Biochemist: The target is a cupin domain-containing protein from Archaea, and the binder is a nanobody. Here are the two starting chains.
Target: MSVRIRKLAEEPGEQVTEEGFSGVNNVWVVQKRDEMGPFSSRIFRIEPGGHTDLHSHDREHIAVVIRGTCRVEGNGAVEDVREGSIIAVGKGVNHRFTNTGQKRIALLIMNFFQAPSE
Starting binder: EVQLVESGGGLVQAGGSLRLSCVASGITSISPHMAWYRQPPGNERDWVATINTVGTYYADSVKGRFTVSRDNAKNTLYLQMNSLEPEDTATYYCWDSRRNIWGQGTLVTVSS

Backbone model:
Amino acid sequence: MSVRIRKLAEEPGEQVTEEGFSGVNNVWVVQKRDEMGPFSSRIFRIEPGGHTDLHSHDREHIAVVIRGTCRVEGNGAVEDVREGSIIAVGKGVNHRFTNTGQKRIALLIMNFFQAPSE
Amino acid sequence: EVQLVESGGGLVQAGGSLRLSCVASGITSISPHMAWYRQPPGNERDWVATINTVGTYYADSVKGRFTVSRDNAKNTLYLQMNSLEPEDTATYYCWDSRRNIWGQGTLVTVSS
């Protein structure tokens, strides 16, 4: 396996068209089928006023704010977190990320899928 | 083919008002998230205003002076610009988020 380098600024990404998303672009970092185990990762680029869908999963998520300030909603709580913050979302927790600021933000999303029990 | 066409730009003196329109064709409805951006001469494109199902959002530099609105029956996005300043001089673009398409822009020049 070689060293492979991609520049985020050169990635066009794709607009997220799913219901409940607003102003979100997606760049796949690691797709589930990319021989990395039960894991996927994406970068969301969210325009001012944009947001992800309000939803929950039966898996854990970790998000890192890599650019800007993000509003996090989950289980009745609302908090603004800034660049460099790490957000852990537990299984079954409803959550949404919103850009209430002036500039595009970026979030690194890491999803860990449940492997069969050993 | 889906197209966005901005109109309503022009030359206006400081303190004046303009209303920009962005008409979409080739679609049945504009996206839930629509936005206005602007590019001043020789500068990067800046966000101006957003309208989505949650509400409206404005850049600090235009808050209180500009109003974004939409008419879904006409597939049209509007930007009402009041109390215009020379710093508002730019080409204004509308953006349809879901389709990731931009209009060709309409030039606004604000003279002192």
How does this design sit?

Structural biologist: Its three binding loops rest on target loops around residues 15–23, 47–51 and 101–104. In CDR1, His33 hydrogen-bonds to target Ser22 and the Gly23 backbone. In CDR2, Thr50 and Asn52 hydrogen-bond to the Pro48 and Gly49 backbones, Asn52 also reaches Ser22, Val54 touches His51 and Tyr57 covers Gly49. In CDR3, Trp95 lies against Glu47, Ser97 bonds to Gln15 and Gly23, Arg98 meets Thr17 and Asn100 meets Gln15. Framework residues Tyr37, Trp47 and Asp60 add contacts to Glu47, Pro48 and Gln102. Binder numbers simply count along the chain. Structures and outcomes alike are computed, by comparing how a structure prediction model scores each interface; nothing is measured.

Biochemist: Round one pairs V54Y in CDR2 with S97F in CDR3. Do these mutations tend to improve or spoil binding?

Structural biologist: They are predicted to improve it, so this pair becomes the baseline. Tyr54 still packs on target His51. Residue 97 keeps its backbone hydrogen bond to Gln15, loses the side-chain bond to the Gly23 backbone, and now packs on Gln15, Gly23, Val24 and Glu47. Phenylalanine's large ring probably offers contact surface that serine lacks, though the two changes aren't separated. Asp60 also gains a hydrogen bond to Gln102.

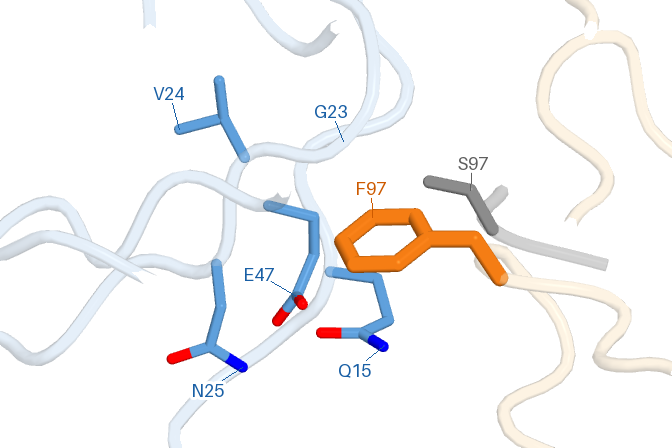
Close-up of S97F, with the old side chain gray, the new one orange and target residues Gln15, Gly23, Val24, Asn25 and Glu47 blue. Only one of the repeated predictions is pictured each time, with dashes for its possible hydrogen bonds; the text follows the consensus of the predictions, so the two can differ.

Biochemist: Round two takes Y54S and Y57G in CDR2 with F97Y in CDR3. How does that variant fare against the baseline?

Structural biologist: Far worse, by prediction, so the baseline stays. The model finds no reliable placement for the three new residues. In the baseline, Tyr54 covers His51, Tyr57 covers Gly49 and Phe97 packs across four target residues. Serine and glycine give up two aromatic side chains, a likely part of the loss; what F97Y contributes can't be told.

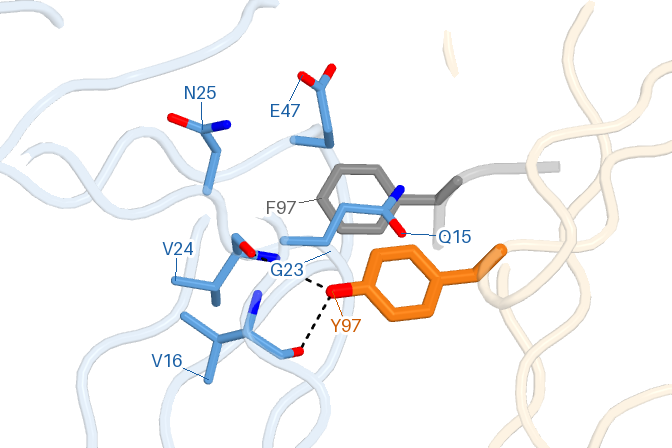
Close-up of F97Y, with target residues Gln15, Val16, Gly23, Val24, Asn25 and Glu47.

Biochemist: Round three is N52H in CDR2, with W95N and N100T in CDR3. Does it weaken or strengthen the grip?

Structural biologist: It weakens the predicted grip severely, and the baseline holds. Asn52 had bonded to Ser22 and the Gly49 backbone, Trp95 had packed on Glu47, and Asn100 on Gln15; none of the replacements settles into a trustworthy position. Asparagine is much smaller than tryptophan, so lost packing at 95 is one plausible cause among three.

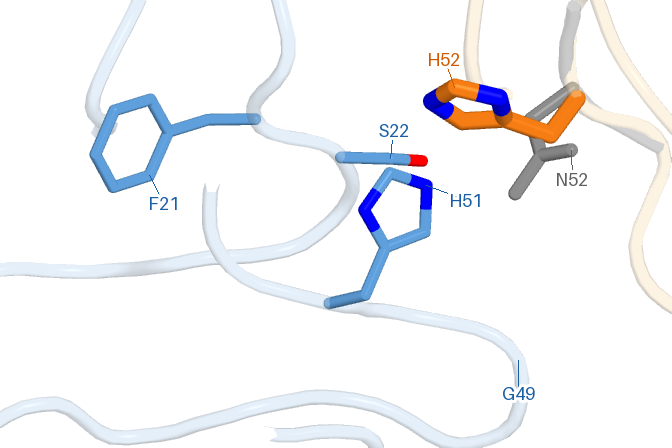
Close-up of N52H, the variant laid onto the earlier design's pose, with target residues Phe21, Ser22, Gly49 and His51.

Biochemist: In round four, H33F in CDR1 joins Y54L in CDR2 and R98G in CDR3. Is the variant better, worse or the same?

Structural biologist: Worse, the model expects, so it isn't carried forward. Phe33 swaps His33's hydrogen bonds to Ser22 and the Gly23 backbone for packing on Ser22, Gly23 and Glu47. Leu54 still packs on His51. Gly98 has no side chain to cover Thr17 and only grazes Gln15, while Asn52 loses its bond to Ser22. The contacts don't show which loss matters most.

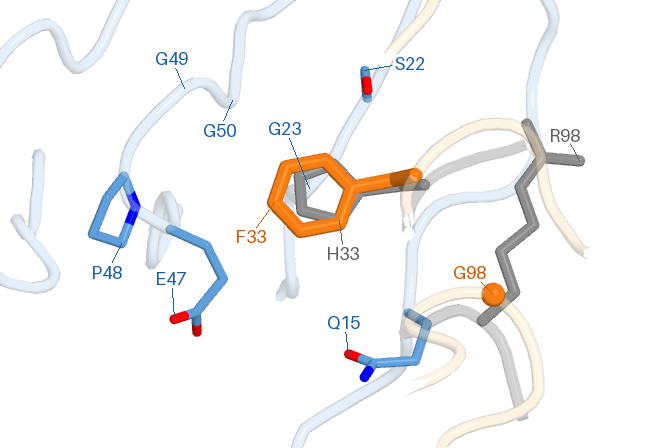
Close-up of H33F and R98G, with target residues Gln15, Ser22, Gly23, Glu47, Pro48, Gly49 and Gly50.

Biochemist: Round five has Y57Q in CDR2 and R98K in CDR3. Can it out-bind the baseline?

Structural biologist: No, it is predicted to tie, and the baseline is kept. Gln57 still packs on Gly49. Lys98 still packs on Thr17 and adds a side-chain hydrogen bond to that residue's backbone. Lysine keeps arginine's positive charge, which may be why so little changes; the extra bond brings no visible gain.

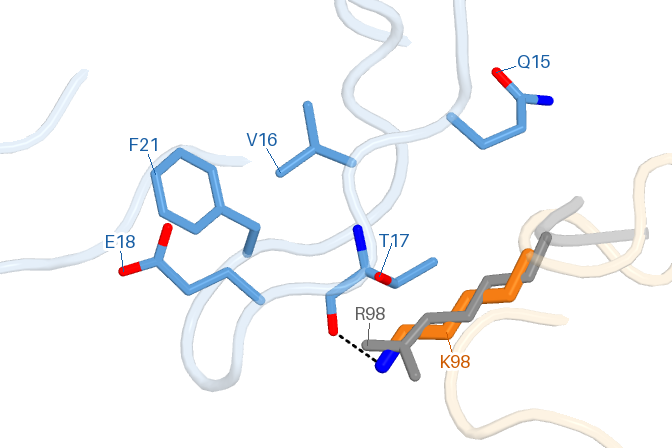
Close-up of R98K, with target residues Gln15, Val16, Thr17, Glu18 and Phe21.

Biochemist: Round six changes CDR2 twice, T50H and Y54Q. Is it true that binding would be unaffected?

Structural biologist: No, predicted binding would drop sharply, so the baseline stands. Thr50's side chain had bonded to the Pro48 backbone and Tyr54 had packed on His51; the model is unsure where either new residue goes. Glutamine has no aromatic ring to lay against His51, which may contribute, but T50H could matter just as much.

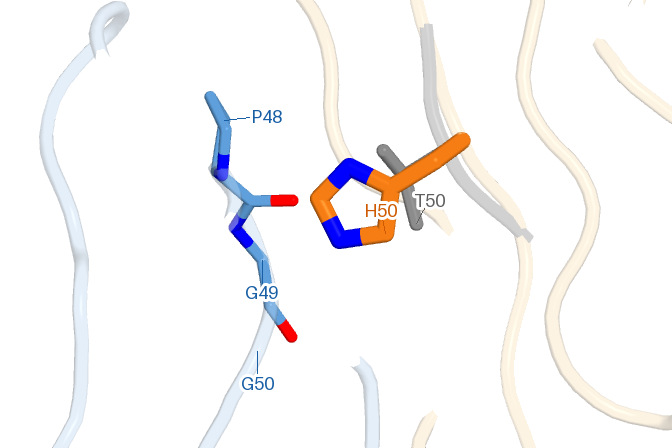
Close-up of T50H, the variant laid onto the earlier design's pose, with target residues Pro48, Gly49 and Gly50.

Biochemist: Round seven keeps to CDR2, with N52L, Y54L and Y57H. Does this improve or spoil binding?

Structural biologist: It is expected to spoil it badly, and the baseline is unchanged. Asn52's bonds to Ser22 and the Gly49 backbone, and the tyrosine packing on His51 and Gly49, give way to an uncertain pose. Leucine's side chain can't hydrogen-bond, so N52L probably hurts, though three changes arrive together.

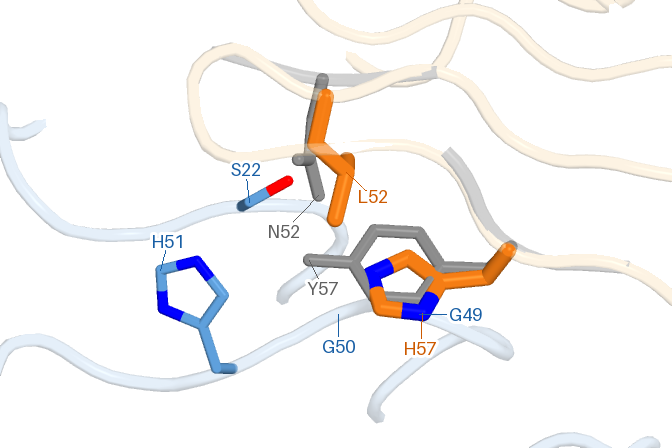
Close-up of N52L and Y57H, the variant laid onto the earlier design's pose, with target residues Ser22, Gly49, Gly50 and His51.

Biochemist: Round eight is Y54H in CDR2 plus F97L in CDR3. How does it fare?

Structural biologist: Much worse than the baseline, according to the model, so it is dropped. Tyr54's packing on His51 and Phe97's broad contact with Gln15, Gly23, Val24 and Glu47 are no longer dependably predicted. Leucine is greasy but lacks the flat ring, which may cost contact at 97; histidine at 54 shares the suspicion.

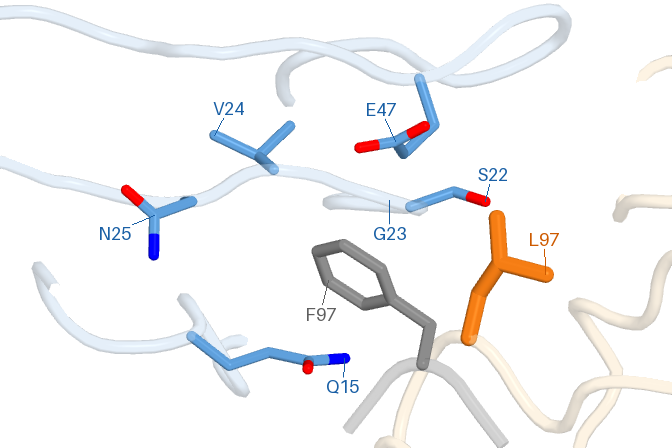
Close-up of F97L, with target residues Gln15, Ser22, Gly23, Val24, Asn25 and Glu47.

Biochemist: Round nine combines H33F in CDR1 with Y54F in CDR2. Does the grip strengthen or weaken?

Structural biologist: It weakens, by prediction, and the baseline remains. Phe54 packs on His51 just as Tyr54 does. Phe33 gives up the hydrogen bonds to Ser22 and the Gly23 backbone and packs on Ser22, Gly23 and Glu47 instead. Both mutations remove polar groups, a possible reason, but the contacts don't divide the blame.

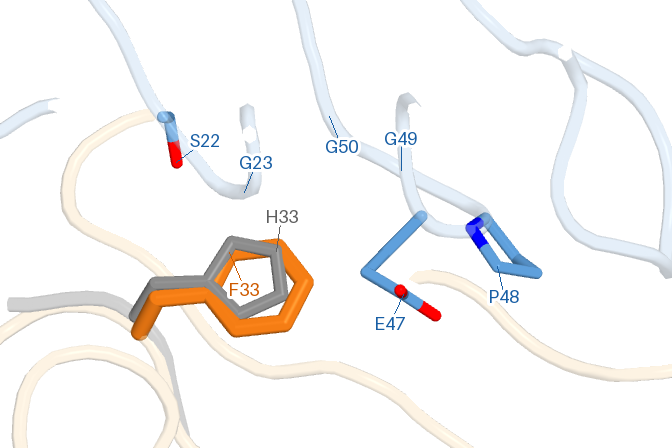
Close-up of H33F, with target residues Ser22, Gly23, Glu47, Pro48, Gly49 and Gly50.

Biochemist: Round ten brings T53P in CDR2, with R98Y and R99H in CDR3. Better, worse or the same?

Structural biologist: Better, the model predicts, and all three mutations enter the baseline. Residues 53 and 99 have no steady target contact before or after. Tyr98 keeps the packing on Thr17 and adds a side-chain hydrogen bond to the Phe21 backbone, while Tyr54 now also packs on Ser22. Tyrosine's mix of ring and hydroxyl probably helps at 98, but the other two mutations can't be ruled out.

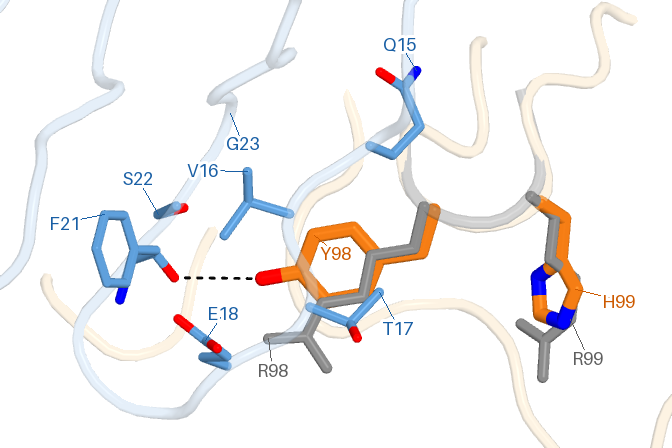
Close-up of R98Y and R99H, with target residues Gln15, Val16, Thr17, Glu18, Phe21, Ser22 and Gly23.

Biochemist: Round eleven is Y54K with Y57A, both in CDR2. Can it out-bind the new baseline?

Structural biologist: No, it is predicted to fall far short, so nothing carries over. In this baseline Tyr54 bonds to the Gly20 backbone and packs on Ser22 and His51, while Tyr57 covers Gly49. With lysine and alanine there, the pose is no longer dependable. Both replacements remove an aromatic ring, which is the likeliest common cause.

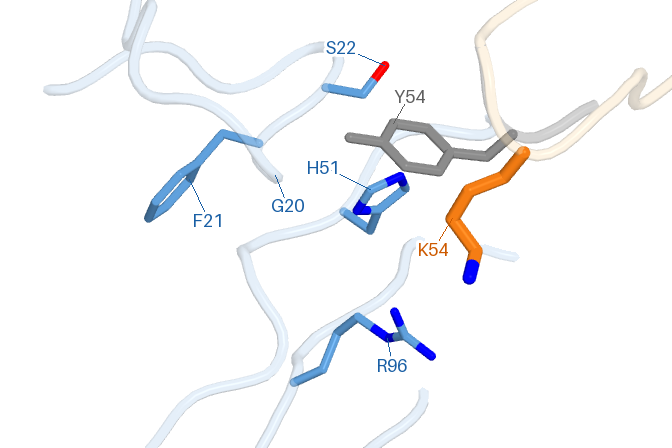
Close-up of Y54K, with target residues Gly20, Phe21, Ser22, His51 and Arg96.

Biochemist: Round twelve puts H33F in CDR1 and Y98G in CDR3. Is it true that binding would be unaffected?

Structural biologist: Yes, essentially unaffected by prediction, and the baseline is retained. Phe33 again trades hydrogen bonds for packing on Ser22, Gly23 and Glu47. Gly98 loses Thr17 and the Phe21 backbone, barely reaching Gln15. The added packing at 33 may offset those losses. Neither His33 nor Tyr98 looks indispensable here.

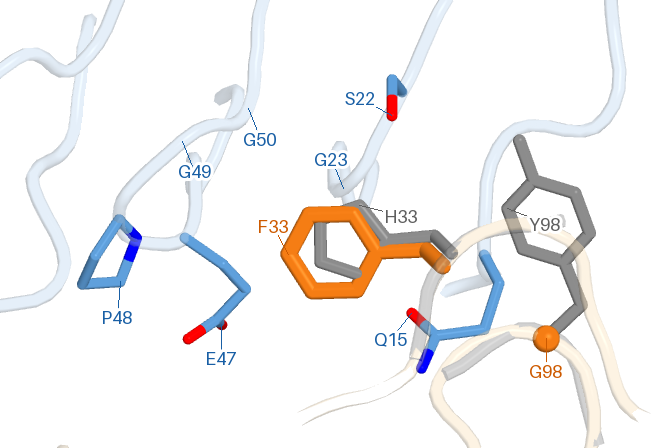
Close-up of H33F and Y98G, with target residues Gln15, Ser22, Gly23, Glu47, Pro48, Gly49 and Gly50.

Biochemist: Round thirteen has Y54F, Y57I and A59I, all in CDR2. Does it improve or spoil binding?

Structural biologist: It is modelled as spoiling it heavily; the baseline stays. Phe54 packs on Gly20, Ser22 and His51 but lacks the hydroxyl that bonded to the Gly20 backbone. Ile57 still covers Gly49. Ile59 now packs on Gln102, while neighboring Asp60 loses every contact with that residue. The bulkier isoleucine may displace Asp60, though the three effects are mixed.

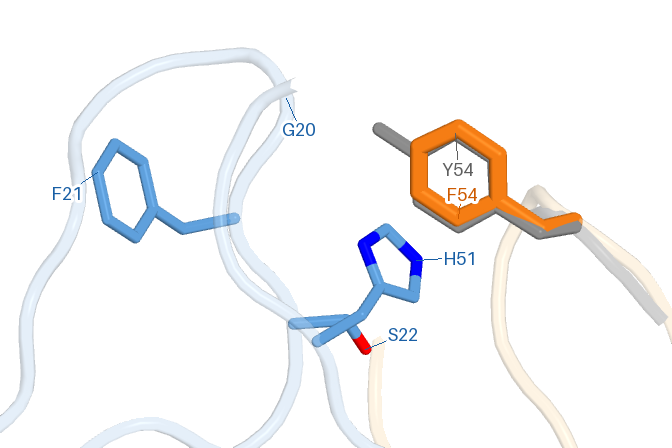
Close-up of Y54F, with target residues Gly20, Phe21, Ser22 and His51.

Biochemist: Round fourteen is Y57I in CDR2, with F97H and Y98T in CDR3. How does it fare?

Structural biologist: Far worse than the baseline, the model says, so it is set aside. His97 gains side-chain bonds to Gln15 and the Val24 backbone but stops packing on Glu47. Thr98 keeps Thr17 and loses the Phe21 backbone; Ile57 hardly meets Gly49. Tyr54 leaves Ser22, and Asp60 loses its side-chain bond and packing at Gln102. The new polar contacts apparently don't repay the lost ones.

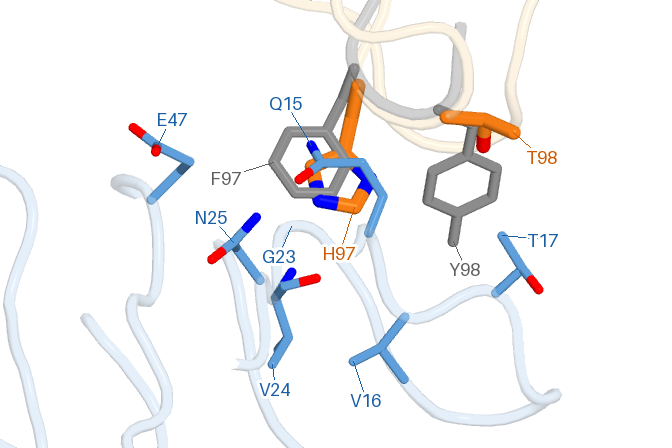
Close-up of F97H and Y98T, with target residues Gln15, Val16, Thr17, Gly23, Val24, Asn25 and Glu47.

Biochemist: Round fifteen joins H33F in CDR1 to N52K and Y54L in CDR2. Weaker or stronger?

Structural biologist: Much weaker, by prediction, and the baseline holds. No dependable pose emerges to replace the contacts of His33, Asn52 and Tyr54. Since H33F is tolerated in round twelve, suspicion falls on the other two: lysine is longer than asparagine and charged, and leucine lacks tyrosine's ring and hydroxyl.

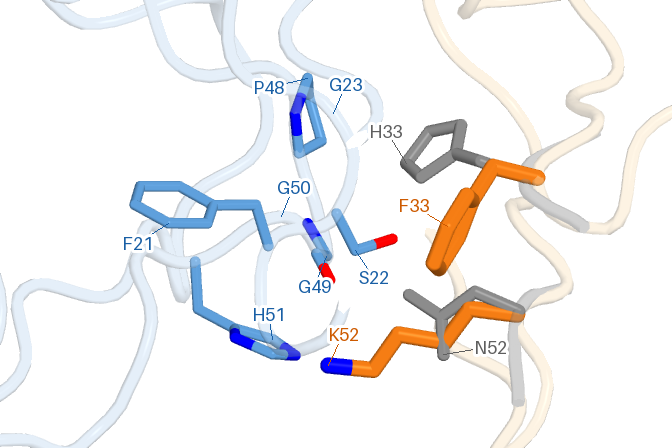
Close-up of H33F and N52K, the variant laid onto the earlier design's pose, with target residues Phe21, Ser22, Gly23, Pro48, Gly49, Gly50 and His51.

Biochemist: Round sixteen takes T50S and Y54Q in CDR2 with N100V in CDR3. Better, worse or the same?

Structural biologist: Far worse, the model expects, so the baseline is untouched. Serine keeps threonine's hydroxyl, and Asn100 hardly meets Gln15 in this baseline, so Y54Q, which removes an aromatic ring, is the likelier culprit. That stays an inference, because the predicted pose is unreliable throughout.

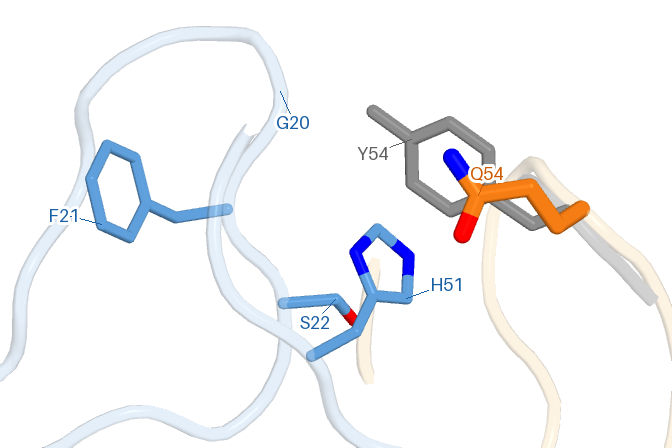
Close-up of Y54Q, the variant laid onto the earlier design's pose, with target residues Gly20, Phe21, Ser22 and His51.

Biochemist: Round seventeen pairs Y57R in CDR2 with F97K in CDR3. Can it out-bind the baseline?

Structural biologist: No, it falls a long way short in the prediction and is not kept. The packing of Tyr57 on Gly49 and of Phe97 on Gln15, Gly23, Val24 and Glu47 isn't confidently replaced. Two aromatic rings become flexible, positively charged chains, a poor likely trade for surface contact.

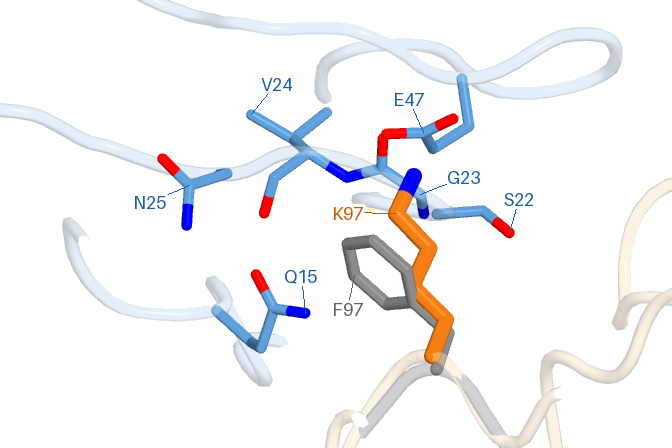
Close-up of F97K, the variant laid onto the earlier design's pose, with target residues Gln15, Ser22, Gly23, Val24, Asn25 and Glu47.

Biochemist: Round eighteen is H33F in CDR1, Y54V in CDR2 and F97L in CDR3. Would binding be unaffected?

Structural biologist: No, predicted binding would drop steeply, and the baseline survives. The model can't place the three residues with confidence. Valine and leucine both replace aromatic rings with smaller side chains, probably shrinking the contact with His51 and around Val24, though their shares can't be separated.

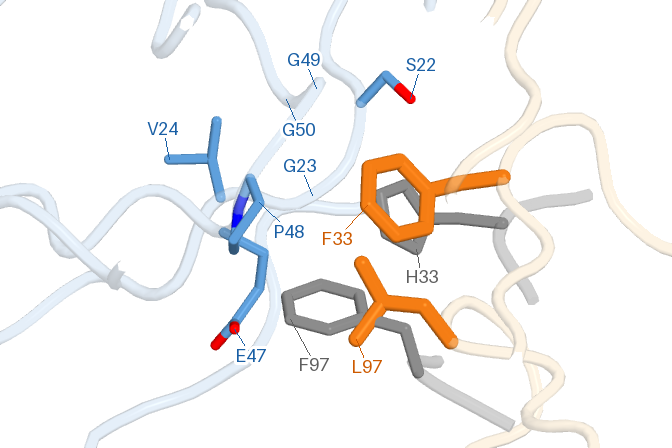
Close-up of H33F and F97L, with target residues Ser22, Gly23, Val24, Glu47, Pro48, Gly49 and Gly50.

Biochemist: Which design ends up best?

Structural biologist: The round-ten baseline, carrying T53P, V54Y, S97F, R98Y and R99H. It is predicted to be far better than the start, with a confidently modelled interface.
Final binder: EVQLVESGGGLVQAGGSLRLSCVASGITSISPHMAWYRQPPGNERDWVATINPYGTYYADSVKGRFTVSRDNAKNTLYLQMNSLEPEDTATYYCWDFYHNIWGQGTLVTVSS

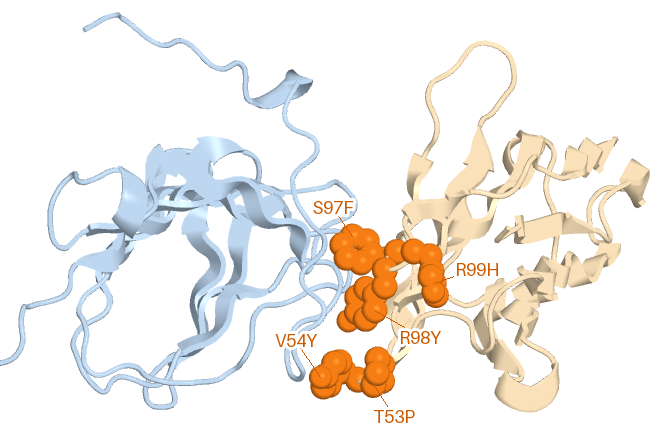
The whole final complex, with the target pale blue, the binder pale orange and the side chains that differ from the start as orange spheres.

Biochemist: So what does this target want from a binder?

Structural biologist: The predictions favor aromatic side chains at two positions. At 54, tyrosine serves Gly20, Ser22 and His51, and every variant that replaces it does worse, even with phenylalanine. At 97, phenylalanine spreads over Gln15, Gly23, Val24 and Glu47; tyrosine, leucine, histidine and lysine all appear in much weaker variants. Those losses always come with other mutations, so neither position is proven alone.

Small polar residues suit 50 and 52, where Thr50 and Asn52 bond to the Pro48 and Gly49 backbones. Every variant changing either one scores far worse, again in company. Trp95 over Glu47 is best kept, on the evidence of a single mixed round.

Other positions bend more. At 57, glutamine is tolerated, while the variants with glycine, alanine, histidine, isoleucine or arginine fail. At 98, tyrosine is in the best design, yet lysine, and glycine alongside H33F, each tie with their baselines. At 33, histidine is the safer choice, though phenylalanine can pass. Bulk at 59 is best avoided, since it may cost Asp60 its hold on Gln102. Above all, the predictions advise against trading the aromatic contacts at 54 and 97 for small, flexible or charged side chains.